Redesigning an antibody against a MarR family regulator

The target is a MarR family transcriptional regulator from Paenibacillus, possibly a single domain of it: MTRNDCTEQQILTLLNGLCNKIHHKFEHCTGISSSRLEILHELCGGIEVKQSMLQKHINIDNAAITRHLKQLEAEGMVTRRKNPDDNRETFVRLSDEGLEKIEGYKIEKENFIRQILKDFDDKEIPILADFLERMKHNISINKEL

The starting antibody Fv, with heavy (HC) and light (LC) chains each numbered sequentially: VH: EVQLQQSGAELVKPGASVKLSCTASGFTYTPPYFHWVKQRPEKGLEWIGRIDTQTGKTKYDPKFQDKATITADTSSNTAYLQLSSLTSEDTAVYYCAGFAVDTGYYWGQGTTLTVSS VL: DIQMTQSPASLSASVGETVTITCRASGNALNAVAWYQQKQGKSPQLLVYNANRLADGVPSRFSGSGSGTQYSLKINSLQPEDFGSYYCQHHTPYGWTFGGGTKLEIK

Predicted structure:
């Protein structure tokens, strides 16, 4: 192999670095972790859901979802209660305070995204999204990877 | 088997007040919210307000702020809608709605209120 | 408040056709959108909530989709029992708002 694929390796390094920076900076800039904000968005319809359904939709492990919900509950953002028919199930809903604060977090998330994308023009953004989606698709269907 | 059962039809005179009820059955827990909705044939569906059964807090559409009072009795899983100073504009079908986990919103059968001299 | 502009106001279609009803929200509804069927003299019956979650017992020929400000209800292969009125709803505890309704008539 005489060809050096520095650009291709750089893409993977940049993606990993970008993900690490996004994870680290998001909570600092917005006041809430991205996982906890996703939980709030799942609950924003004012409905009560099973904790297991939140875990499945957010696609995180059980210890992580439990930790996030305990934090949100301690901050008064959600309430939890046991299903009286099945003590293994926990129901979760937004509190009134949580529902009132979602719009503020949405604004902070939009500001964060705007800062990340500030040096892109409008035609570049959908192209970038398409490139990333193609990579995601290739990972999902290729069992040899 | 989850049901919202509403009180029967009412015929009342202008200026009176009325209290409608909505009882949840087939639940083993109190629904987190009870909502009330007004429907007149040509006006579609109008949200009146809701009560949070865990905190007791209410929220109303501004059009109904001075017309409606929503209360709940969590021991009986019953919500109430009181309508005051009735006029012919209050003639409508009134629905309650609640939420059941994994099923979504359930609606009662409706209560017909007729305000007539 | 987020207003829901529903279209069309009325719709005629034949059994076996596919129809789509749309609602445009005046702001981002955050997928808190439901769809109801209402037969004459009956209470509304939930079809879809949270934009795309089919309610228990609703036939799979019904589906909801959309995000942001644009939402739709699709009914595949219309059956005679599908005629009636349809409403979209923005459903948060701060307030519900309903679309103006769509009357679906079978030809």
């Amino acid at each position: 192999m005489t060809r050096n694929d520095c650009t291709e390796q750089q893409i993977l390094t940049l993606l990993n670095g970008l993900c690490n920076k996004i994870h680290h900076k998001f909570e600092h800039c917005t006041g809430i972790s991205s996982s906890r904000l996703e939980i709030l968005h799942e609950l924003c319809g004012g409905i009560e859901v099973k904790q297991s359904m939140l875990q499945k939709h957010i696609n995180i492990d059980n210890a992580a979802i439990t930790r996030h919900l305990k934090q949100l509950e301690a901050e008064g953002m959600v309430t939890r209660r046991k299903n009286p028919d099945d003590n293994r199930e926990t129901f979760v809903r937004l509190s009134d305070e949580g529902l009132e604060k979602i719009e503020g977090y949405k604004i902070e998330k939009e500001n964060f995204i705007r800062q990340i994308l500030k040096d892109f023009d409008d035609k570049e953004i959908p192209i970038l999204a398409d490139f990333l989606e193609r990579m995601k698709h290739n990972i999902s269907i290729n069992k040899e990877l | 088997e989850v049901q919202l059962q509403q009180s029967g039809a009412e015929l009342v005179k202008p200026g009176a007040s009325v209290k409608l009820s909505c009882t949840a059955s087939g639940f083993t827990y109190t629904p987190p919210y009870f909502h009330w909705v007004k429907q007149r044939p040509e006006k579609g569906l109008e949200w009146i307000g809701r009560i949070d059964t865990q905190t007791g807090k209410t929220k109303y559409d501004p059009k109904f702020q001075d017309k409606a009072t929503i209360t709940a009795d969590t021991s009986s899983n019953t919500a109430y809608l009181q309508l005051s100073s009735l006029t012919s504009e209050d003639t409508a079908v009134y629905y309650c709605a609640g939420f059941a986990v994994d099923t979504g919103y359930y609606w009662g059968q409706g209560t017909t209120l007729t305000v007539s001299s | 408040d987020i207003q829901m502009t529903q279209s069309p106001a009325s719709l005629s279609a034949s059994v076996g056709e596919t129809v789509t009803i749309t609602c445009r929200a005046s702001g981002n509804a955050l997928n808190a959108v439901a769809w109801y069927q209402q037969k004459q003299g009956k209470s509304p019956q939930l079809l879809v909530y949270n934009a795309n979650r089919l309610a228990d017992g609703v036939p799979s020929r019904f589906s909801g989709s959309g995000s942001g400000t644009q939402y739709s209800l699709k009914i595949n292969s219309l059956q005679p029992e599908d005629f009636g009125s349809y409403y979209c709803q923005h459903h948060t505890p701060y307030g519900w708002t309903f679309g103006g309704g769509t009357k679906l008539e079978i030809k």

All structures and outcomes below are computational predictions, not measurements.

The first variant, LC N50R, leaves predicted affinity about the same. The asparagine only grazes target G45 and I47, while the arginine forms a salt bridge with target E42 and a hydrogen bond to the backbone of H41. These new bonds bring no clear benefit, and the swap is not kept.

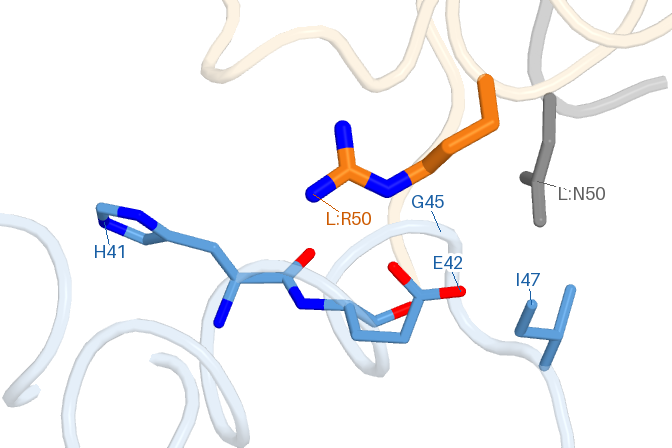
LC N50R beside target H41, E42, G45 and I47, with the old side chain in gray, the new one in orange and target residues in blue. In every panel, a dashed line is a polar contact in that particular model; the discussion ignores those that don't recur across predictions.

HC P32Y/LC Y94K is computed to be roughly neutral. HC Y32 keeps the proline's contacts with target E48 and R93 and also reaches R81. LC K94 still lies against target L99 but lacks the tyrosine's contact with E100 and its hydrogen bond to the D96 backbone. Gains and losses may cancel, and the starting design stays.

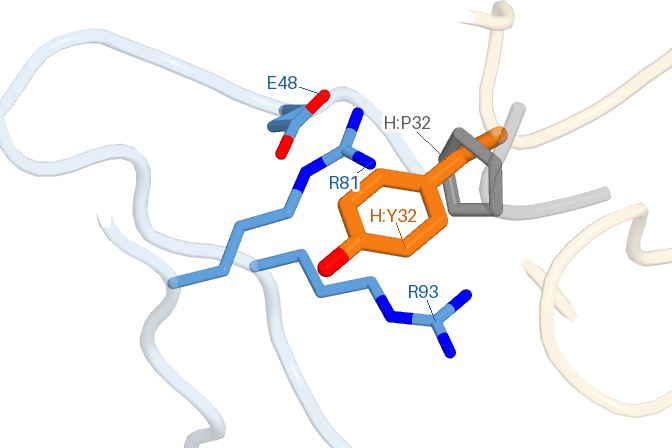
HC P32Y with target E48, R81 and R93.

With HC D52M/V101P, the antibody is far less likely to bind, by the model. Originally, HC D52 forms a salt bridge with target R93, and HC V101 sits against target E48, K50 and F91. Methionine cannot supply that charge pairing, a possible cause, but the variant has no reliable placement and the swaps cannot be judged separately. Both are dropped.

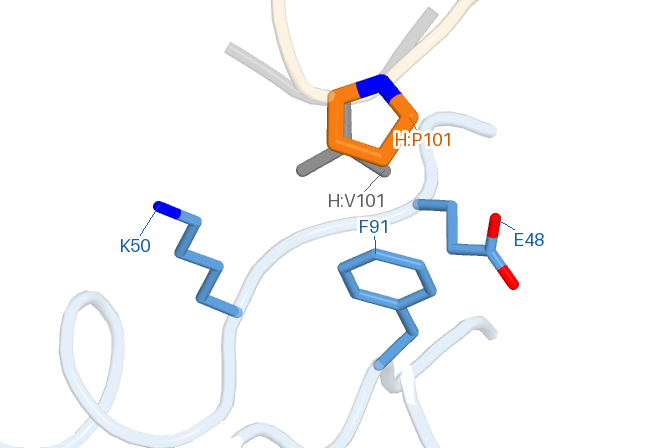
HC V101P, laid onto the earlier design's pose, with target E48, K50 and F91.

LC T92L/Y94S gives a predicted gain and becomes the best design so far. In this third LC loop, T92 only skims target C44 and G45, whereas leucine settles against both and against L99. LC S94 gives up the tyrosine's bond to the target D96 backbone and most of its contact. Better nonpolar packing by the leucine is a plausible explanation, though neither swap is tested alone.

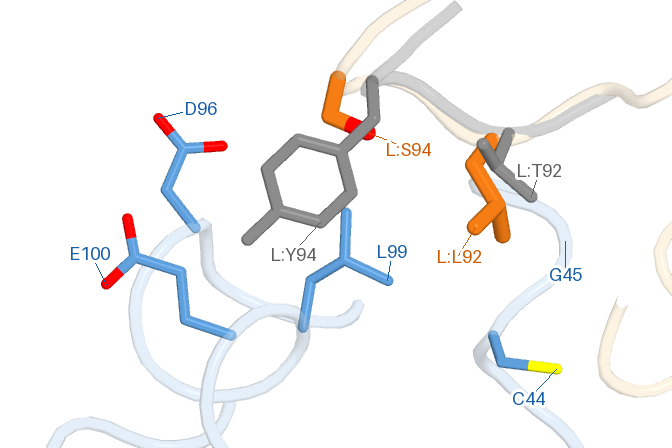
LC T92L/Y94S with target C44, G45, D96, L99 and E100.

HC Y105L/LC A32M/H91Y brings a large predicted loss and is discarded. Beforehand, HC Y105 and LC H91 both hydrogen-bond to the backbone of target G45, with LC A32 close by. The model finds no dependable arrangement for the variant. Leucine lacks the tyrosine's hydroxyl, and the larger LC side chains may crowd this target loop.

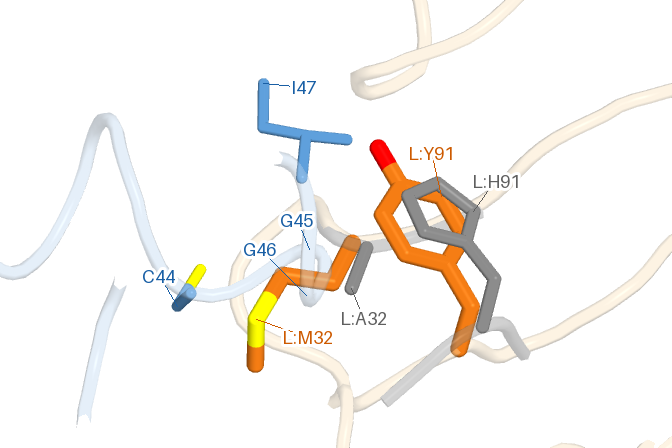
LC H91Y/A32M, laid onto the earlier design's pose, with target C44, G45, G46 and I47.

Predicted affinity is much lower for HC R50N/V101Y, which is set aside. Asparagine cannot reproduce the salt bridge from HC R50 to target D96, and tyrosine needs more room than HC V101 occupies among target E48, K50 and F91. Either could matter, but the modelled complex is too uncertain to tell.

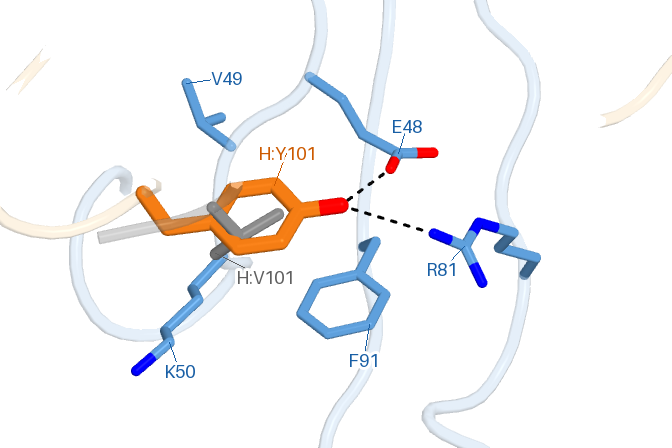
HC V101Y with target E48, V49, K50, R81 and F91.

HC F99S is computed to be favorable and joins the best design so far. The phenylalanine, in the third HC loop, rests on target I47 and E48, while serine only brushes G46 and I47. The first HC loop also rearranges its contacts: HC Y33 meets target G46 and HC Y29 bonds to N83, while HC T28 and T30 lose their bonds to D85 and R81. Removing bulk may let neighboring residues fit better.

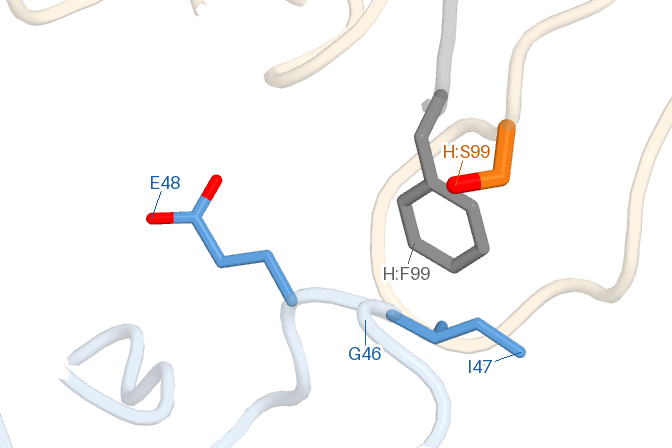
HC F99S with target G46, I47 and E48.

HC Y33R makes little predicted difference and is not retained. The tyrosine lies against target G46, whereas arginine hydrogen-bonds to the backbones of G46 and L94. It also brings a positive charge near target R93, and repulsion may offset the new bonds.

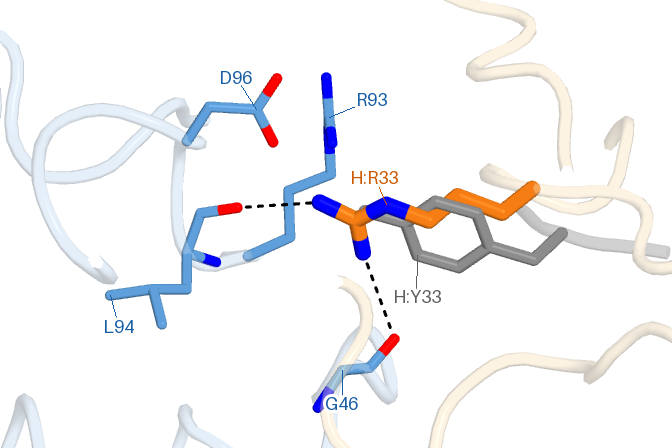
HC Y33R with target G46, R93, L94 and D96.

For HC D52N/LC L30R, the result is a predicted loss. HC N52 trades the salt bridge with target R93 for a hydrogen bond to D96. LC R30 keeps the leucine's contact with target K106 and pairs with E103, but places its charge near that of K106. The lost bridge or the repulsion could be responsible, and neither swap is kept.

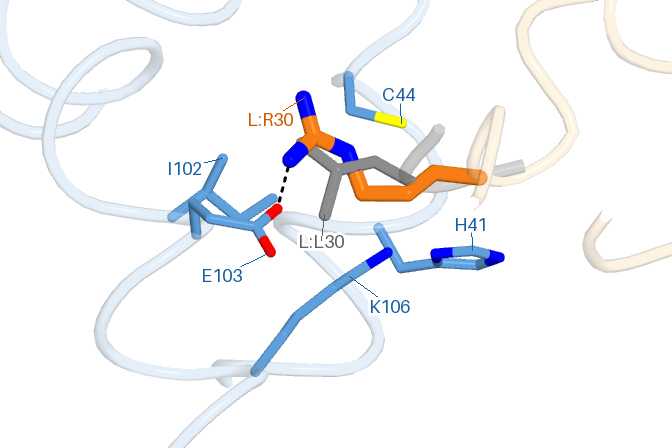
LC L30R with target H41, C44, I102, E103 and K106.

HC A100K/V101P/LC G27R has higher predicted affinity and is carried forward. LC G27 has no lasting target contact, but arginine reaches target E103 to form a salt bridge. HC K100, like alanine, only grazes target I47 and E48. HC P101 keeps the valine's contact with target F91 but releases E48 and V49, and HC Y29 now bonds to E48. The new bridge may contribute, although no swap is isolated. Proline's acceptance here suggests that the earlier loss owed more to HC D52M, albeit in a different background.

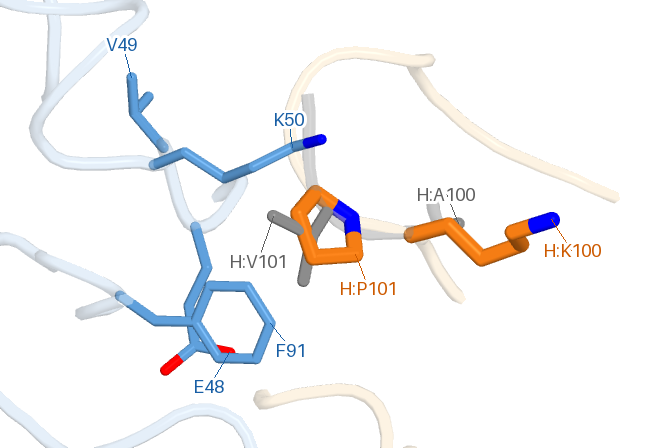
HC V101P/A100K with target E48, V49, K50 and F91.

HC P32R/G104F is computed to be strongly unfavorable and is rejected. HC P32 normally nestles against target E48 and R93, and HC G104 lies just beside target I47. With no trustworthy complex, the cause is uncertain: arginine might repel target R93, or phenylalanine might not fit the glycine's space.

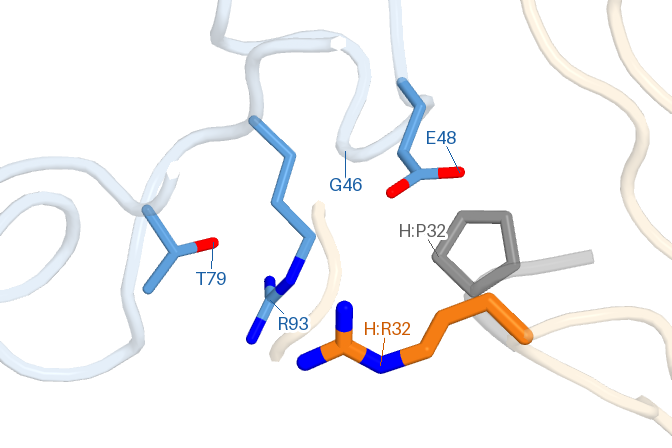
HC P32R with target G46, E48, T79 and R93.

LC L30A lowers predicted affinity, so leucine stays. Both side chains touch target K106, and contacts elsewhere shift in both directions, leaving no obvious explanation. Alanine may simply cover less of the lysine's hydrocarbon stem.

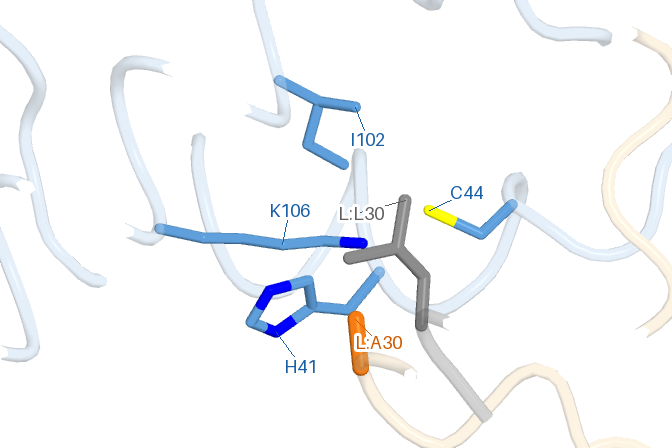
LC L30A with target H41, C44, I102 and K106.

HC D52E/LC N31D leaves the predicted outcome essentially unchanged and is not adopted. HC E52 preserves the salt bridge with target R93 and avoids the aspartate's close approach to D96. LC D31 adds a hydrogen bond to the asparagine's existing contact with target H41, while HC Y33 and Q54 lose contacts. Of the replacements tried at HC 52, only this acidic one appears in a variant without a predicted loss.

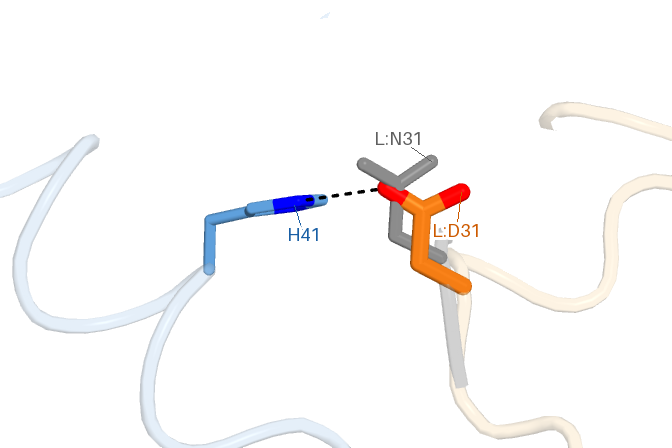
LC N31D with target H41.

HC T28I/Y105T/LC P93S is much less likely to bind, by the model, and is dropped. HC I28 touches target P84 and D85 but cannot make the threonine's hydrogen bond to D85. HC T105 loses the tyrosine's hold on target G45 and I47, and LC S93 only skims G46 and L99, where proline fits closely. Much of the grip on the target's G45–I47 loop disappears, which may explain the result.

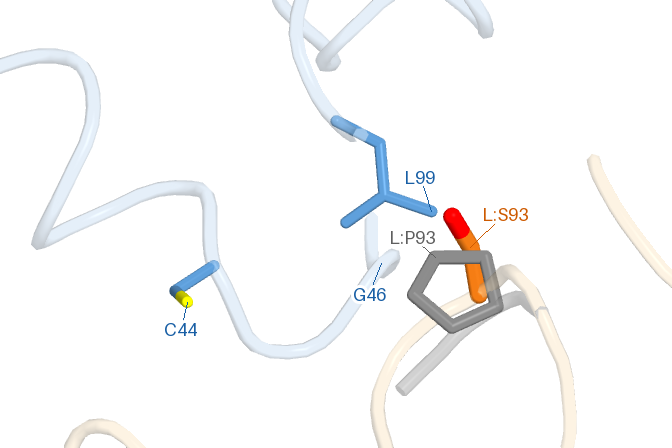
LC P93S with target C44, G46 and L99.

LC L30I/L92F yields no clear predicted gain or loss, so the best design so far stands. LC I30 extends the leucine's contact with target K106 to H41 and C44, and LC F92 touches target L99 as well as C44. Meanwhile, HC Y29 and Q54 lose their bonds to target E48. Both LC sites seem to tolerate another bulky hydrophobic residue.

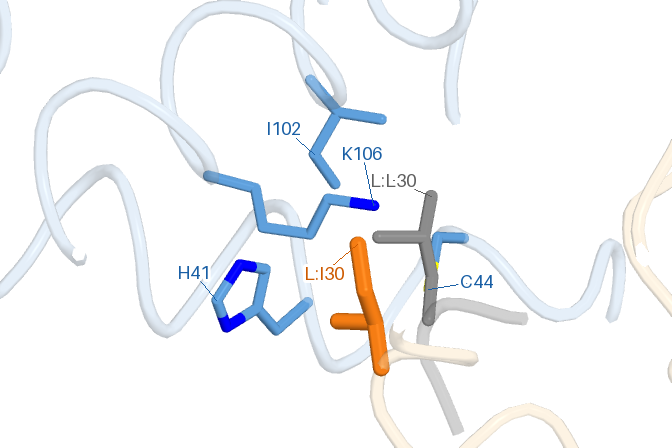
LC L30I with target H41, C44, I102 and K106.

The best design overall carries HC F99S/A100K/V101P and LC G27R/T92L/Y94S. Its predicted affinity is far higher than at the start, with moderate confidence in the modelled interface.

Its sequence is: VH: EVQLQQSGAELVKPGASVKLSCTASGFTYTPPYFHWVKQRPEKGLEWIGRIDTQTGKTKYDPKFQDKATITADTSSNTAYLQLSSLTSEDTAVYYCAGSKPDTGYYWGQGTTLTVSS VL: DIQMTQSPASLSASVGETVTITCRASRNALNAVAWYQQKQGKSPQLLVYNANRLADGVPSRFSGSGSGTQYSLKINSLQPEDFGSYYCQHHLPSGWTFGGGTKLEIK

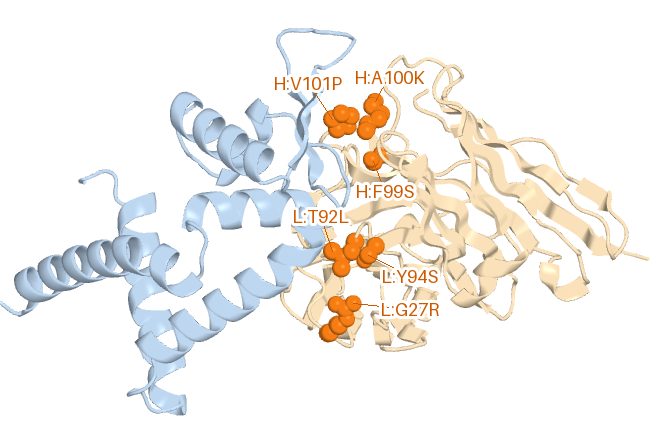
The final complex, with the target in pale blue, the binder in pale orange and side chains that differ from the start as orange spheres.

The predictions favor a binder that closely surrounds the target's G45–E48 loop. HC Y105 and LC H91 bond to the G45 backbone, LC P93 covers G46, and LC Y49 flanks I47. Small serine is preferred to phenylalanine at HC 99. Nearby, the predictions favor sizable hydrophobic side chains at LC 30 against target K106 and, less certainly, at LC 92 against C44.

Around this center, the models favor an acid at HC 52 for target R93, and the best design pairs LC R27 with target E103, HC D102 with the backbone of target E48 and K50, and compact HC P101 with target F91. Shrinking LC L30 to alanine is unfavorable in the model. Removing the HC 52 charge, replacing HC Y105 and adding bulk at LC 32, LC 91 or HC 104 all accompany predicted losses, though only in combined swaps. Extra salt bridges or hydrogen bonds do not by themselves ensure a predicted gain, and positive charges close to target R93 or K106 call for caution.